Interviewer: The target is a DUF1834 family protein from Moraxellaceae, with this sequence: MSTLEYFAVEPILVDHIKTNVDGLIDVDTPFSIEEMLDNRNNAPSVSLIWYGERFSEQVGRDNRTKSIQYDQWLVVLKINDTCAQSVDTHSIRALADPYIMQLHDCMMGFNPELKGYGRFDKTASPVTNGSDSGFAYFPFMFEILRKI

The starting design is a 91-residue minibinder: SAREERALRRLARKAEGALAAWRAAGAKGDAEIFFSLTVNENGIASVDTEIRFSSGKIERFTTYFPAEIADYPDVAELIIQDVEDVLKENQ

Predicted structure:
Amino acid sequence: MSTLEYFAVEPILVDHIKTNVDGLIDVDTPFSIEEMLDNRNNAPSVSLIWYGERFSEQVGRDNRTKSIQYDQWLVVLKINDTCAQSVDTHSIRALADPYIMQLHDCMMGFNPELKGYGRFDKTASPVTNGSDSGFAYFPFMFEILRKI
Amino acid sequence: SAREERALRRLARKAEGALAAWRAAGAKGDAEIFFSLTVNENGIASVDTEIRFSSGKIERFTTYFPAEIADYPDVAELIIQDVEDVLKENQ
């Protein structure tokens, strides 16, 4: 029997990332990439964005049939783009590195301990790295099998 | 296919574990568990699960998923969660 809350994993993910990635000022949950970019950002921080389902077509929807789909979560690390002050020894990737390592460490194989869910795994991000308005954005896609 | 065989072997192994746990928890009867896996022309796999209790009761359910993930451990785990629920309801 699966959970009745479609987004029950979201608060679990927020807490998990806050607990396991040191030095983040915030973990927020914008509705979309567009909203993330429009918001005032604190950095270093993570935005957690539900990216939808990779869904196989279902046949029948009664208590005798179930479907397993991937739920996809885009996890975006946001870093102040201050590398313009130092060209030689600092790169934005070097500043991001400790956060990225901790994020991958805590997300790979993470079990949210919710009935009907598997474990998180990383997949290719559909969004590339970028910068905007003084921030560098590092997007990562994590997905989890979910039984509906 | 080799993927389908791996999927069925994993299900069989996990089902034996679920039955052992169910018996140890004080089940009054016994049960047999059967799985069949089919893949349609659109690449959608289904596993039909049948649980036959010594009482004569039969419970059936079907799980759908993309064929390419059929042998992922989490697929088997999710199916076995439903097996465990049915066994518990019939203890």

What is the site like?

Designer: It spans target strands carrying Lys66, Ile68, Leu145 and Lys147, plus nearby loops, including Lys115 to Arg119. The binder meets it mainly with its third strand and second helix. Every structure and outcome here is computed, and none is measured.

Interviewer: What happens with threonine in place of the binder's Ser36, phenylalanine in place of Tyr64 and asparagine in place of Tyr72?

Designer: Ser36 has no lasting target contact, and Tyr72 grazes target Tyr70 and Leu145. Tyr64, on the third strand, lies against target Val59 and Thr65 and pairs its backbone with Lys66 and Ile68.

The candidate is superior by the score and becomes the baseline. Phe64 keeps those contacts, Asn72 settles against target Leu145, and binder Glu77 loses its salt bridge to target Arg119. No single swap can take the credit.

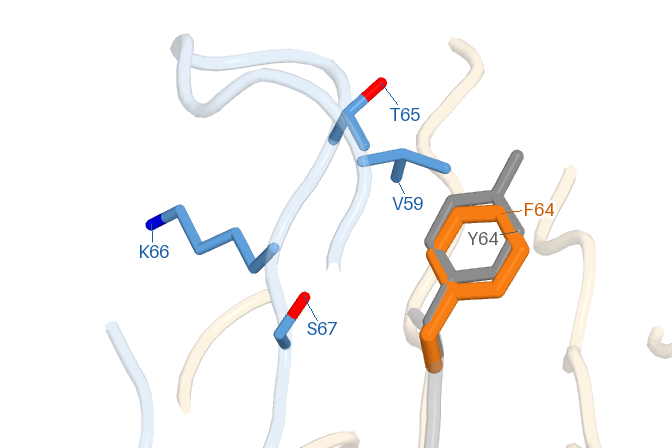
Phenylalanine (orange) in place of Tyr64 (gray), with target Val59, Thr65 and Lys66 (blue). Here and below, any dashes link polar atoms that lie close in one sampled model; the text goes by what most predictions agree on, which may be fewer bonds.

Interviewer: And asparagine in place of Leu78?

Designer: Leu78, on the second helix, nestles among target Ile68, Gly116, Tyr117, Leu145 and Lys147, its backbone hydrogen-bonding to that lysine. The predicted effect is strongly negative, with no reliable placement of the binder. A small polar amide probably cannot replace leucine's hydrophobic packing.

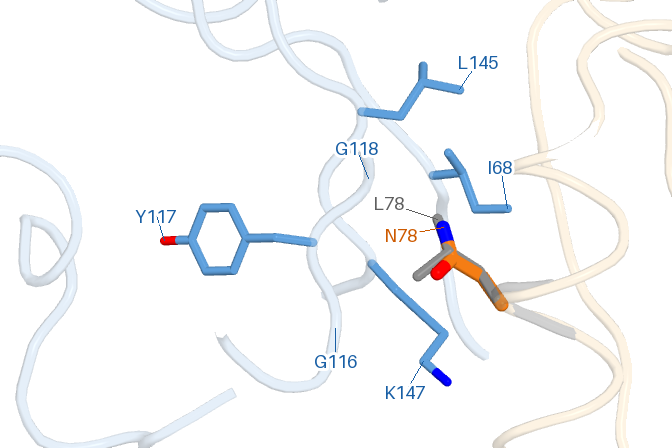
Asparagine in place of Leu78, overlaid on the baseline pose, with target Ile68, Tyr117 and Leu145.

Interviewer: What about glycine in place of Phe65?

Designer: This third-strand ring rests on target Ile68. The candidate is far inferior by the score, and its pose is uncertain. Glycine removes the hydrophobic contact and may also loosen the strand.

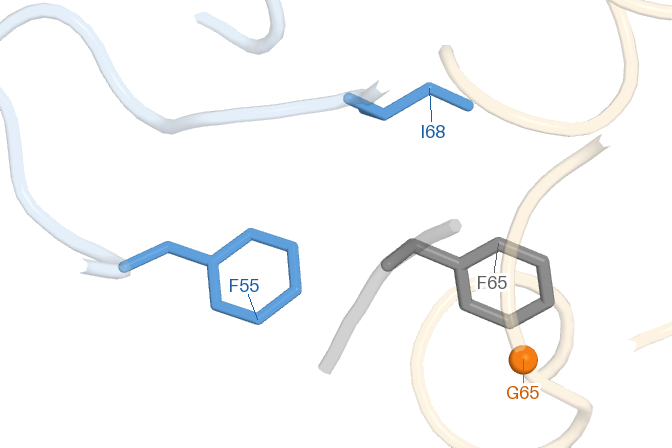
Glycine in place of Phe65, overlaid on the baseline pose, with target Phe55 and Ile68.

Interviewer: Take tyrosine in place of Asn42, proline in place of Thr62 and tyrosine in place of Leu78.

Designer: Asn42 makes no steady contact, Thr62 pairs its backbone with target Arg64 and Lys66, and Leu78 fills the pocket beside target Ile68. The predicted effect is sharply negative, and no convincing complex emerges. Proline lacks the amide hydrogen used in strand pairing, and tyrosine may crowd the pocket.

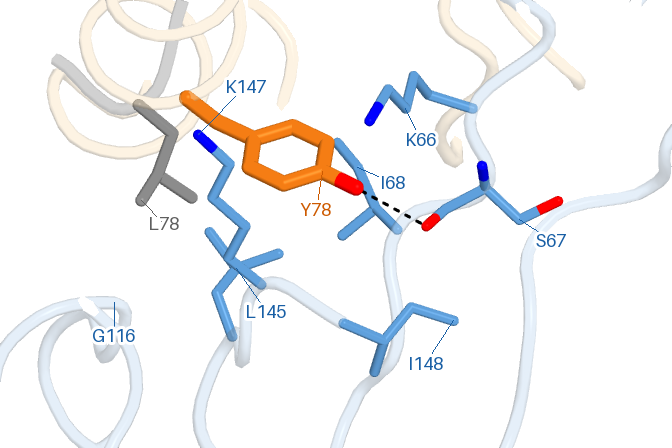
Tyrosine in place of Leu78, with target Ile68, Leu145 and Lys147.

Interviewer: And tyrosine in place of Leu78 with glutamine in place of Ile44?

Designer: Leu78 occupies its pocket, while Ile44, on the second strand, touches target Glu57. This candidate is also far inferior by the score, with no dependable pose. The shared tyrosine is a suspect, though it never appears alone.

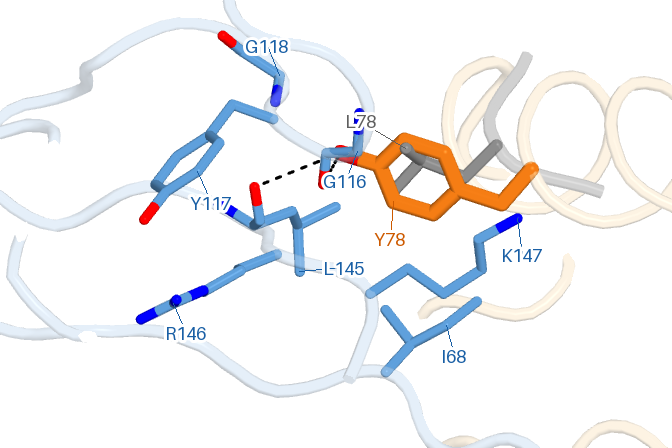
Tyrosine in place of Leu78, with target Ile68, Tyr117 and Leu145.

Interviewer: How about threonine in place of Phe65 and leucine in place of Val75?

Designer: Phe65 covers target Ile68, and Val75, on the second helix, brushes target Ile68 and Leu145. The predicted effect is strongly negative, leaving the placement unresolved. Losing the ring may be enough, judging by the glycine swap, but the larger leucine could contribute.

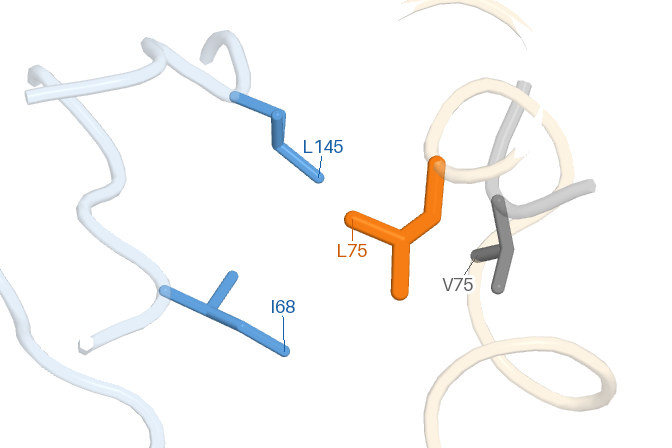
Leucine in place of Val75, with target Ile68 and Leu145.

Interviewer: What of histidine in place of Phe65, methionine in place of Val75 and tyrosine in place of Asp82?

Designer: Phe65 and Val75 sit by target Ile68, and Asp82 forms salt bridges with target Lys66 and Lys147. By the score this is far inferior, and no trustworthy pose results. A more polar ring and a lost negative charge are both plausible causes.

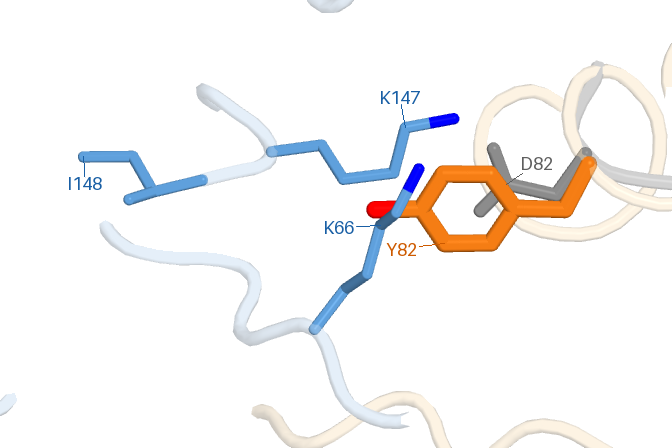
Tyrosine in place of Asp82, overlaid on the baseline pose, with target Lys66 and Lys147.

Interviewer: And lysine in place of Leu78?

Designer: The leucine touches target Ile68, Leu145 and Lys147, among others. The predicted effect is heavily negative, with the binder's position uncertain. Burying a positive charge in that pocket, beside a target lysine, is probably costly.

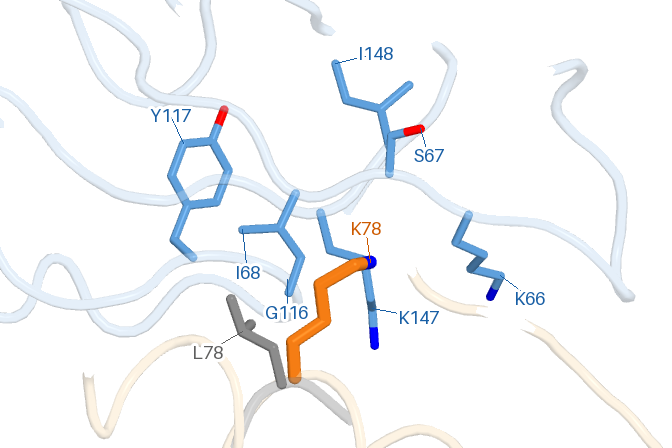
Lysine in place of Leu78, overlaid on the baseline pose, with target Lys66, Ile68 and Lys147.

Interviewer: Consider glutamate in place of Phe65, methionine in place of Leu78 and glutamate in place of Asp85.

Designer: Phe65 and Leu78 both contact target Ile68, and Asp85 makes a salt bridge with target Lys115. The candidate is far inferior by the score and lacks a credible pose. A charge replacing the ring looks most disruptive, but the milder swaps cannot be cleared.

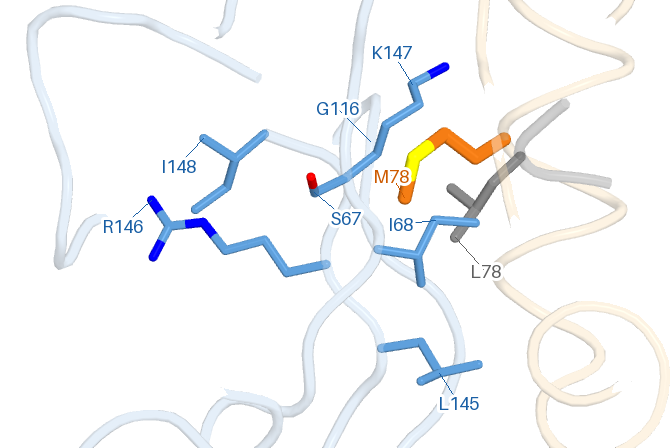
Methionine in place of Leu78, overlaid on the baseline pose, with target Ile68, Leu145 and Lys147.

Interviewer: What does alanine in place of Pro73 do?

Designer: Pro73, at the start of the second helix, only skims target Arg119. The predicted effect is about neutral, so the baseline stays. Binder Val75 now leans on target Ile68, but alanine remains as peripheral as proline, which may explain the indifference.

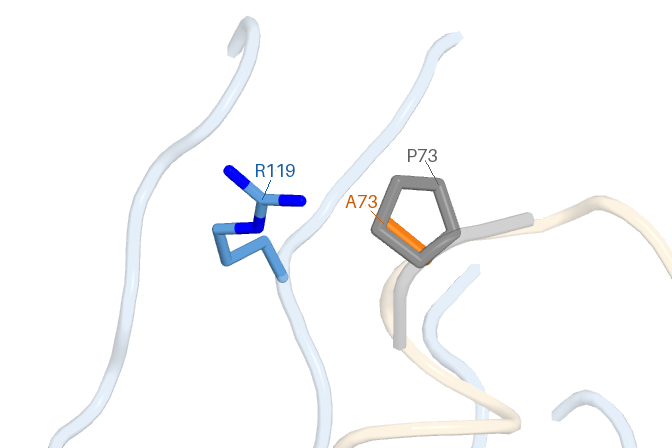
Alanine in place of Pro73, with target Arg119.

Interviewer: And tyrosine in place of Thr63, tryptophan in place of Asn72 and glutamate in place of Leu78?

Designer: Thr63 touches target Ile68, Asn72 touches target Leu145, and Leu78 touches both. The predicted effect is strongly negative, without a reliable complex. A buried carboxylate probably suits the pocket poorly, and the bulky rings may add crowding.

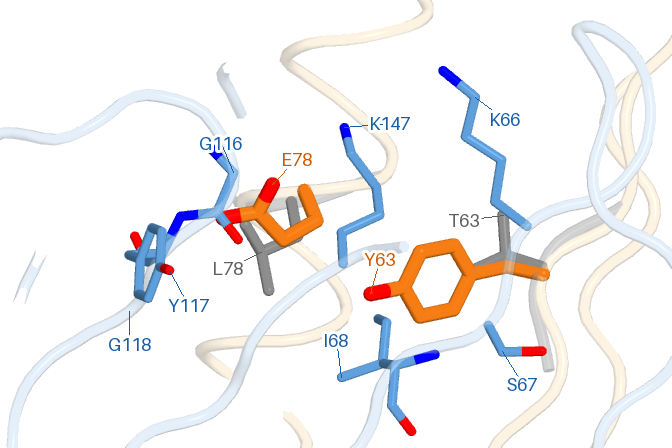
Glutamate in place of Leu78 and tyrosine in place of Thr63, overlaid on the baseline pose, with target Lys66, Ile68 and Lys147.

Interviewer: How about glutamate in place of Arg9 and asparagine in place of Phe64?

Designer: Arg9, on the first helix, has no stable target contact. Phe64 lies against target Val59 and Thr65 and takes part in the strand pairing.

This candidate is superior by the score and becomes the baseline. Asn64 keeps the backbone bonds but loses the packing, while binder Val75 gains contact with target Ile68. These contacts do not clearly explain the gain, and either swap could be responsible.

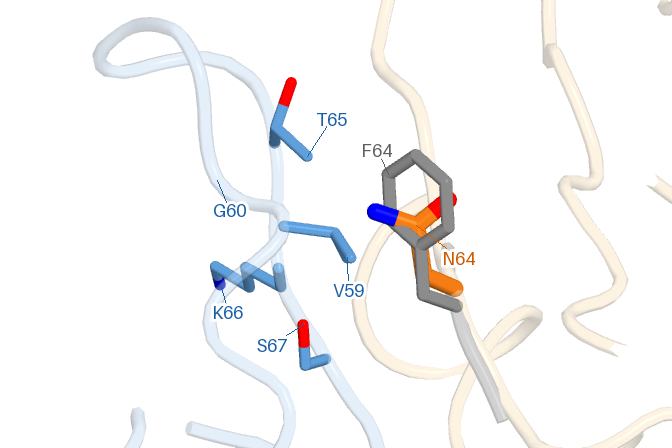
Asparagine in place of Phe64, with target Val59, Thr65 and Lys66.

Interviewer: Take aspartate in place of Glu59, serine in place of Asp74 and phenylalanine in place of Leu78.

Designer: Glu59 grazes target Arg64, and Leu78 fills its pocket. Asp74 touches target Gly118 and holds target Arg119 through a salt bridge and a hydrogen bond to its backbone.

The predicted effect is negative. Phe78 stays in the pocket and also reaches target Gly118 and Arg146, but Ser74 loses the bonds to the arginine and Asp59 has no steady contact. Binder Gln81 also loses its hydrogen bond to target Gly116. The lost polar interactions may outweigh the extra packing.

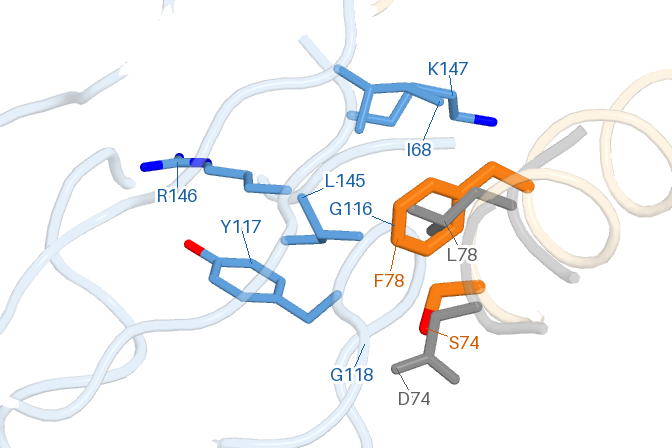
Phenylalanine in place of Leu78 and serine in place of Asp74, with target Ile68, Gly118 and Lys147.

Interviewer: And glutamate in place of Gln81?

Designer: Gln81, on the second helix, hydrogen-bonds to the backbone of target Gly116. The predicted effect is positive, and the swap joins the baseline. Glu81 retains a bond there, lies against target Lys115 and adds a salt bridge to target Lys147. A similar shape with a negative charge likely suits these lysines.

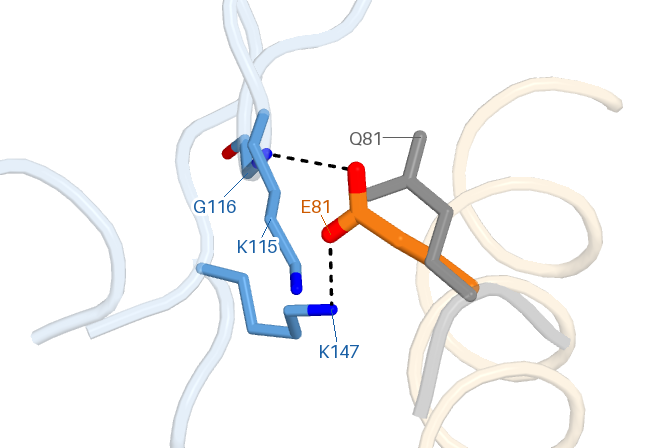
Glutamate in place of Gln81, with target Lys115, Gly116 and Lys147.

Interviewer: What about valine in place of Ile44, threonine in place of Phe61 and serine in place of Glu81?

Designer: Ile44 touches target Glu57, Phe61 brushes target Arg64, and Glu81 makes the contacts just described. The candidate is inferior by the score. Val44 adds contact with target Val59 and Thr61 stays marginal, but Ser81 hardly reaches the lysines. Losing the glutamate's bonds is the likeliest cause, though it is not isolated.

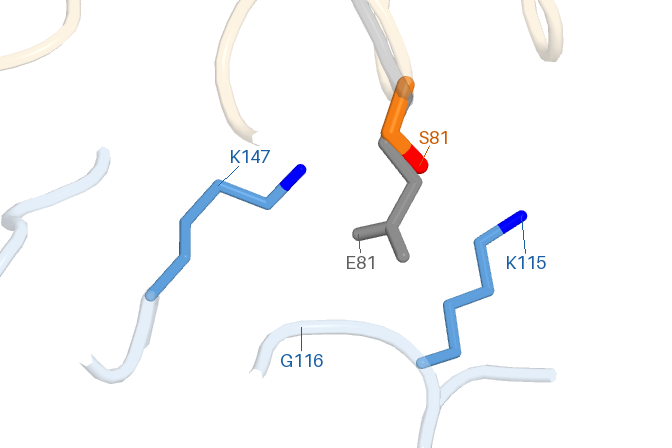
Serine in place of Glu81, with target Lys115, Gly116 and Lys147.

Interviewer: And valine in place of Asn64?

Designer: Asn64 pairs its backbone with target Lys66 and Ile68. The candidate is roughly level by the score, so asparagine stays. Valine keeps the pairing and adds contact with target Gln58, Thr65 and Ser67, suggesting that side-chain packing here counts for little.

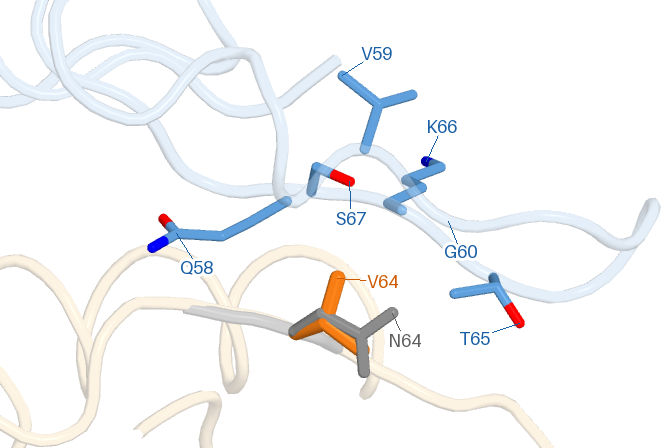
Valine in place of Asn64, with target Gln58, Thr65 and Ser67.

Interviewer: How does valine in place of Ile69 fare?

Designer: Ile69, in a binder loop, rests on target Leu145. The predicted effect is essentially neutral, and the baseline stands. Valine touches target Tyr70 instead, perhaps an even trade of hydrophobic contacts.

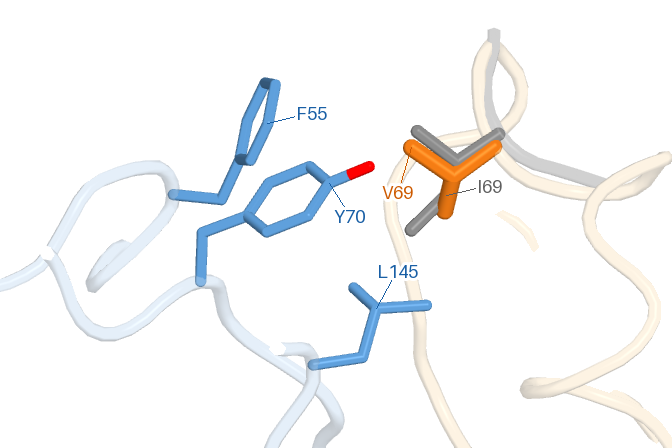
Valine in place of Ile69, with target Phe55, Tyr70 and Leu145.

Interviewer: And glutamate in place of Phe61?

Designer: Phe61, on the third strand, only brushes target Arg64. The candidate is inferior by the score, although Glu61 forms a salt bridge with target Lys66. The contacts do not explain this; the ring may support the binder's own fold.

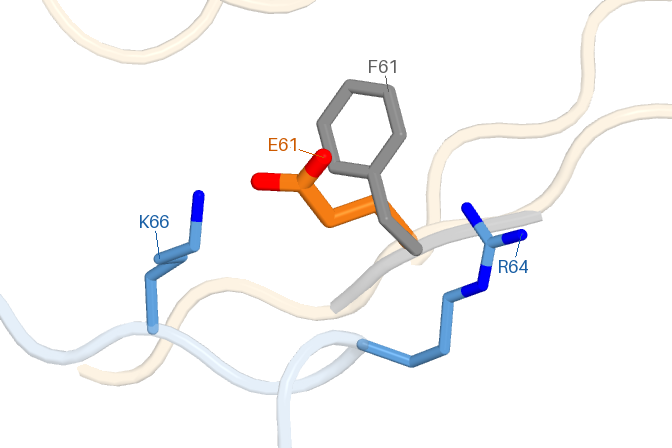
Glutamate in place of Phe61, with target Arg64 and Lys66.

Interviewer: Which design is best overall?

Designer: The one carrying Glu9, Thr36, Asn64, Asn72 and Glu81. It is far superior to the start by the score, and its interface is confidently predicted. Its sequence is: SAREERALERLARKAEGALAAWRAAGAKGDAEIFFTLTVNENGIASVDTEIRFSSGKIERFTTNFPAEIADNPDVAELIIEDVEDVLKENQ

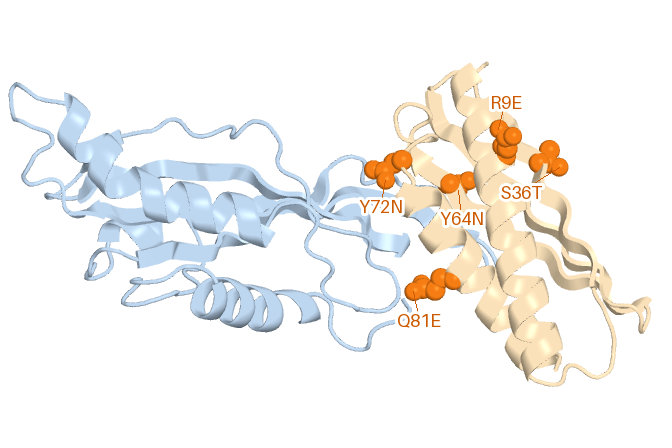
The final complex, with the target pale blue, the binder pale orange and side chains that differ from the start as orange spheres.

Interviewer: So what does this target want from a binder?

Designer: The predictions favor a strand whose backbone, at binder positions 62 and 64, pairs with target Arg64, Lys66 and Ile68. Beside it they favor hydrophobic side chains, with binder Phe65 on target Ile68 and binder Leu78 in the neighboring pocket. Along the binder's helix they favor acids: Asp74 facing target Arg119, and Glu81, Asp82 and Asp85 facing the target's lysines, though only Glu81 is supported by a lone swap.

Binder positions 64, 69 and 73 tolerate some change. The predictions argue against polar or charged residues at 78, removing the ring at 65, glutamate at 61 and, less certainly, proline at 62 or trimming the acids at 74 and 81 to serine.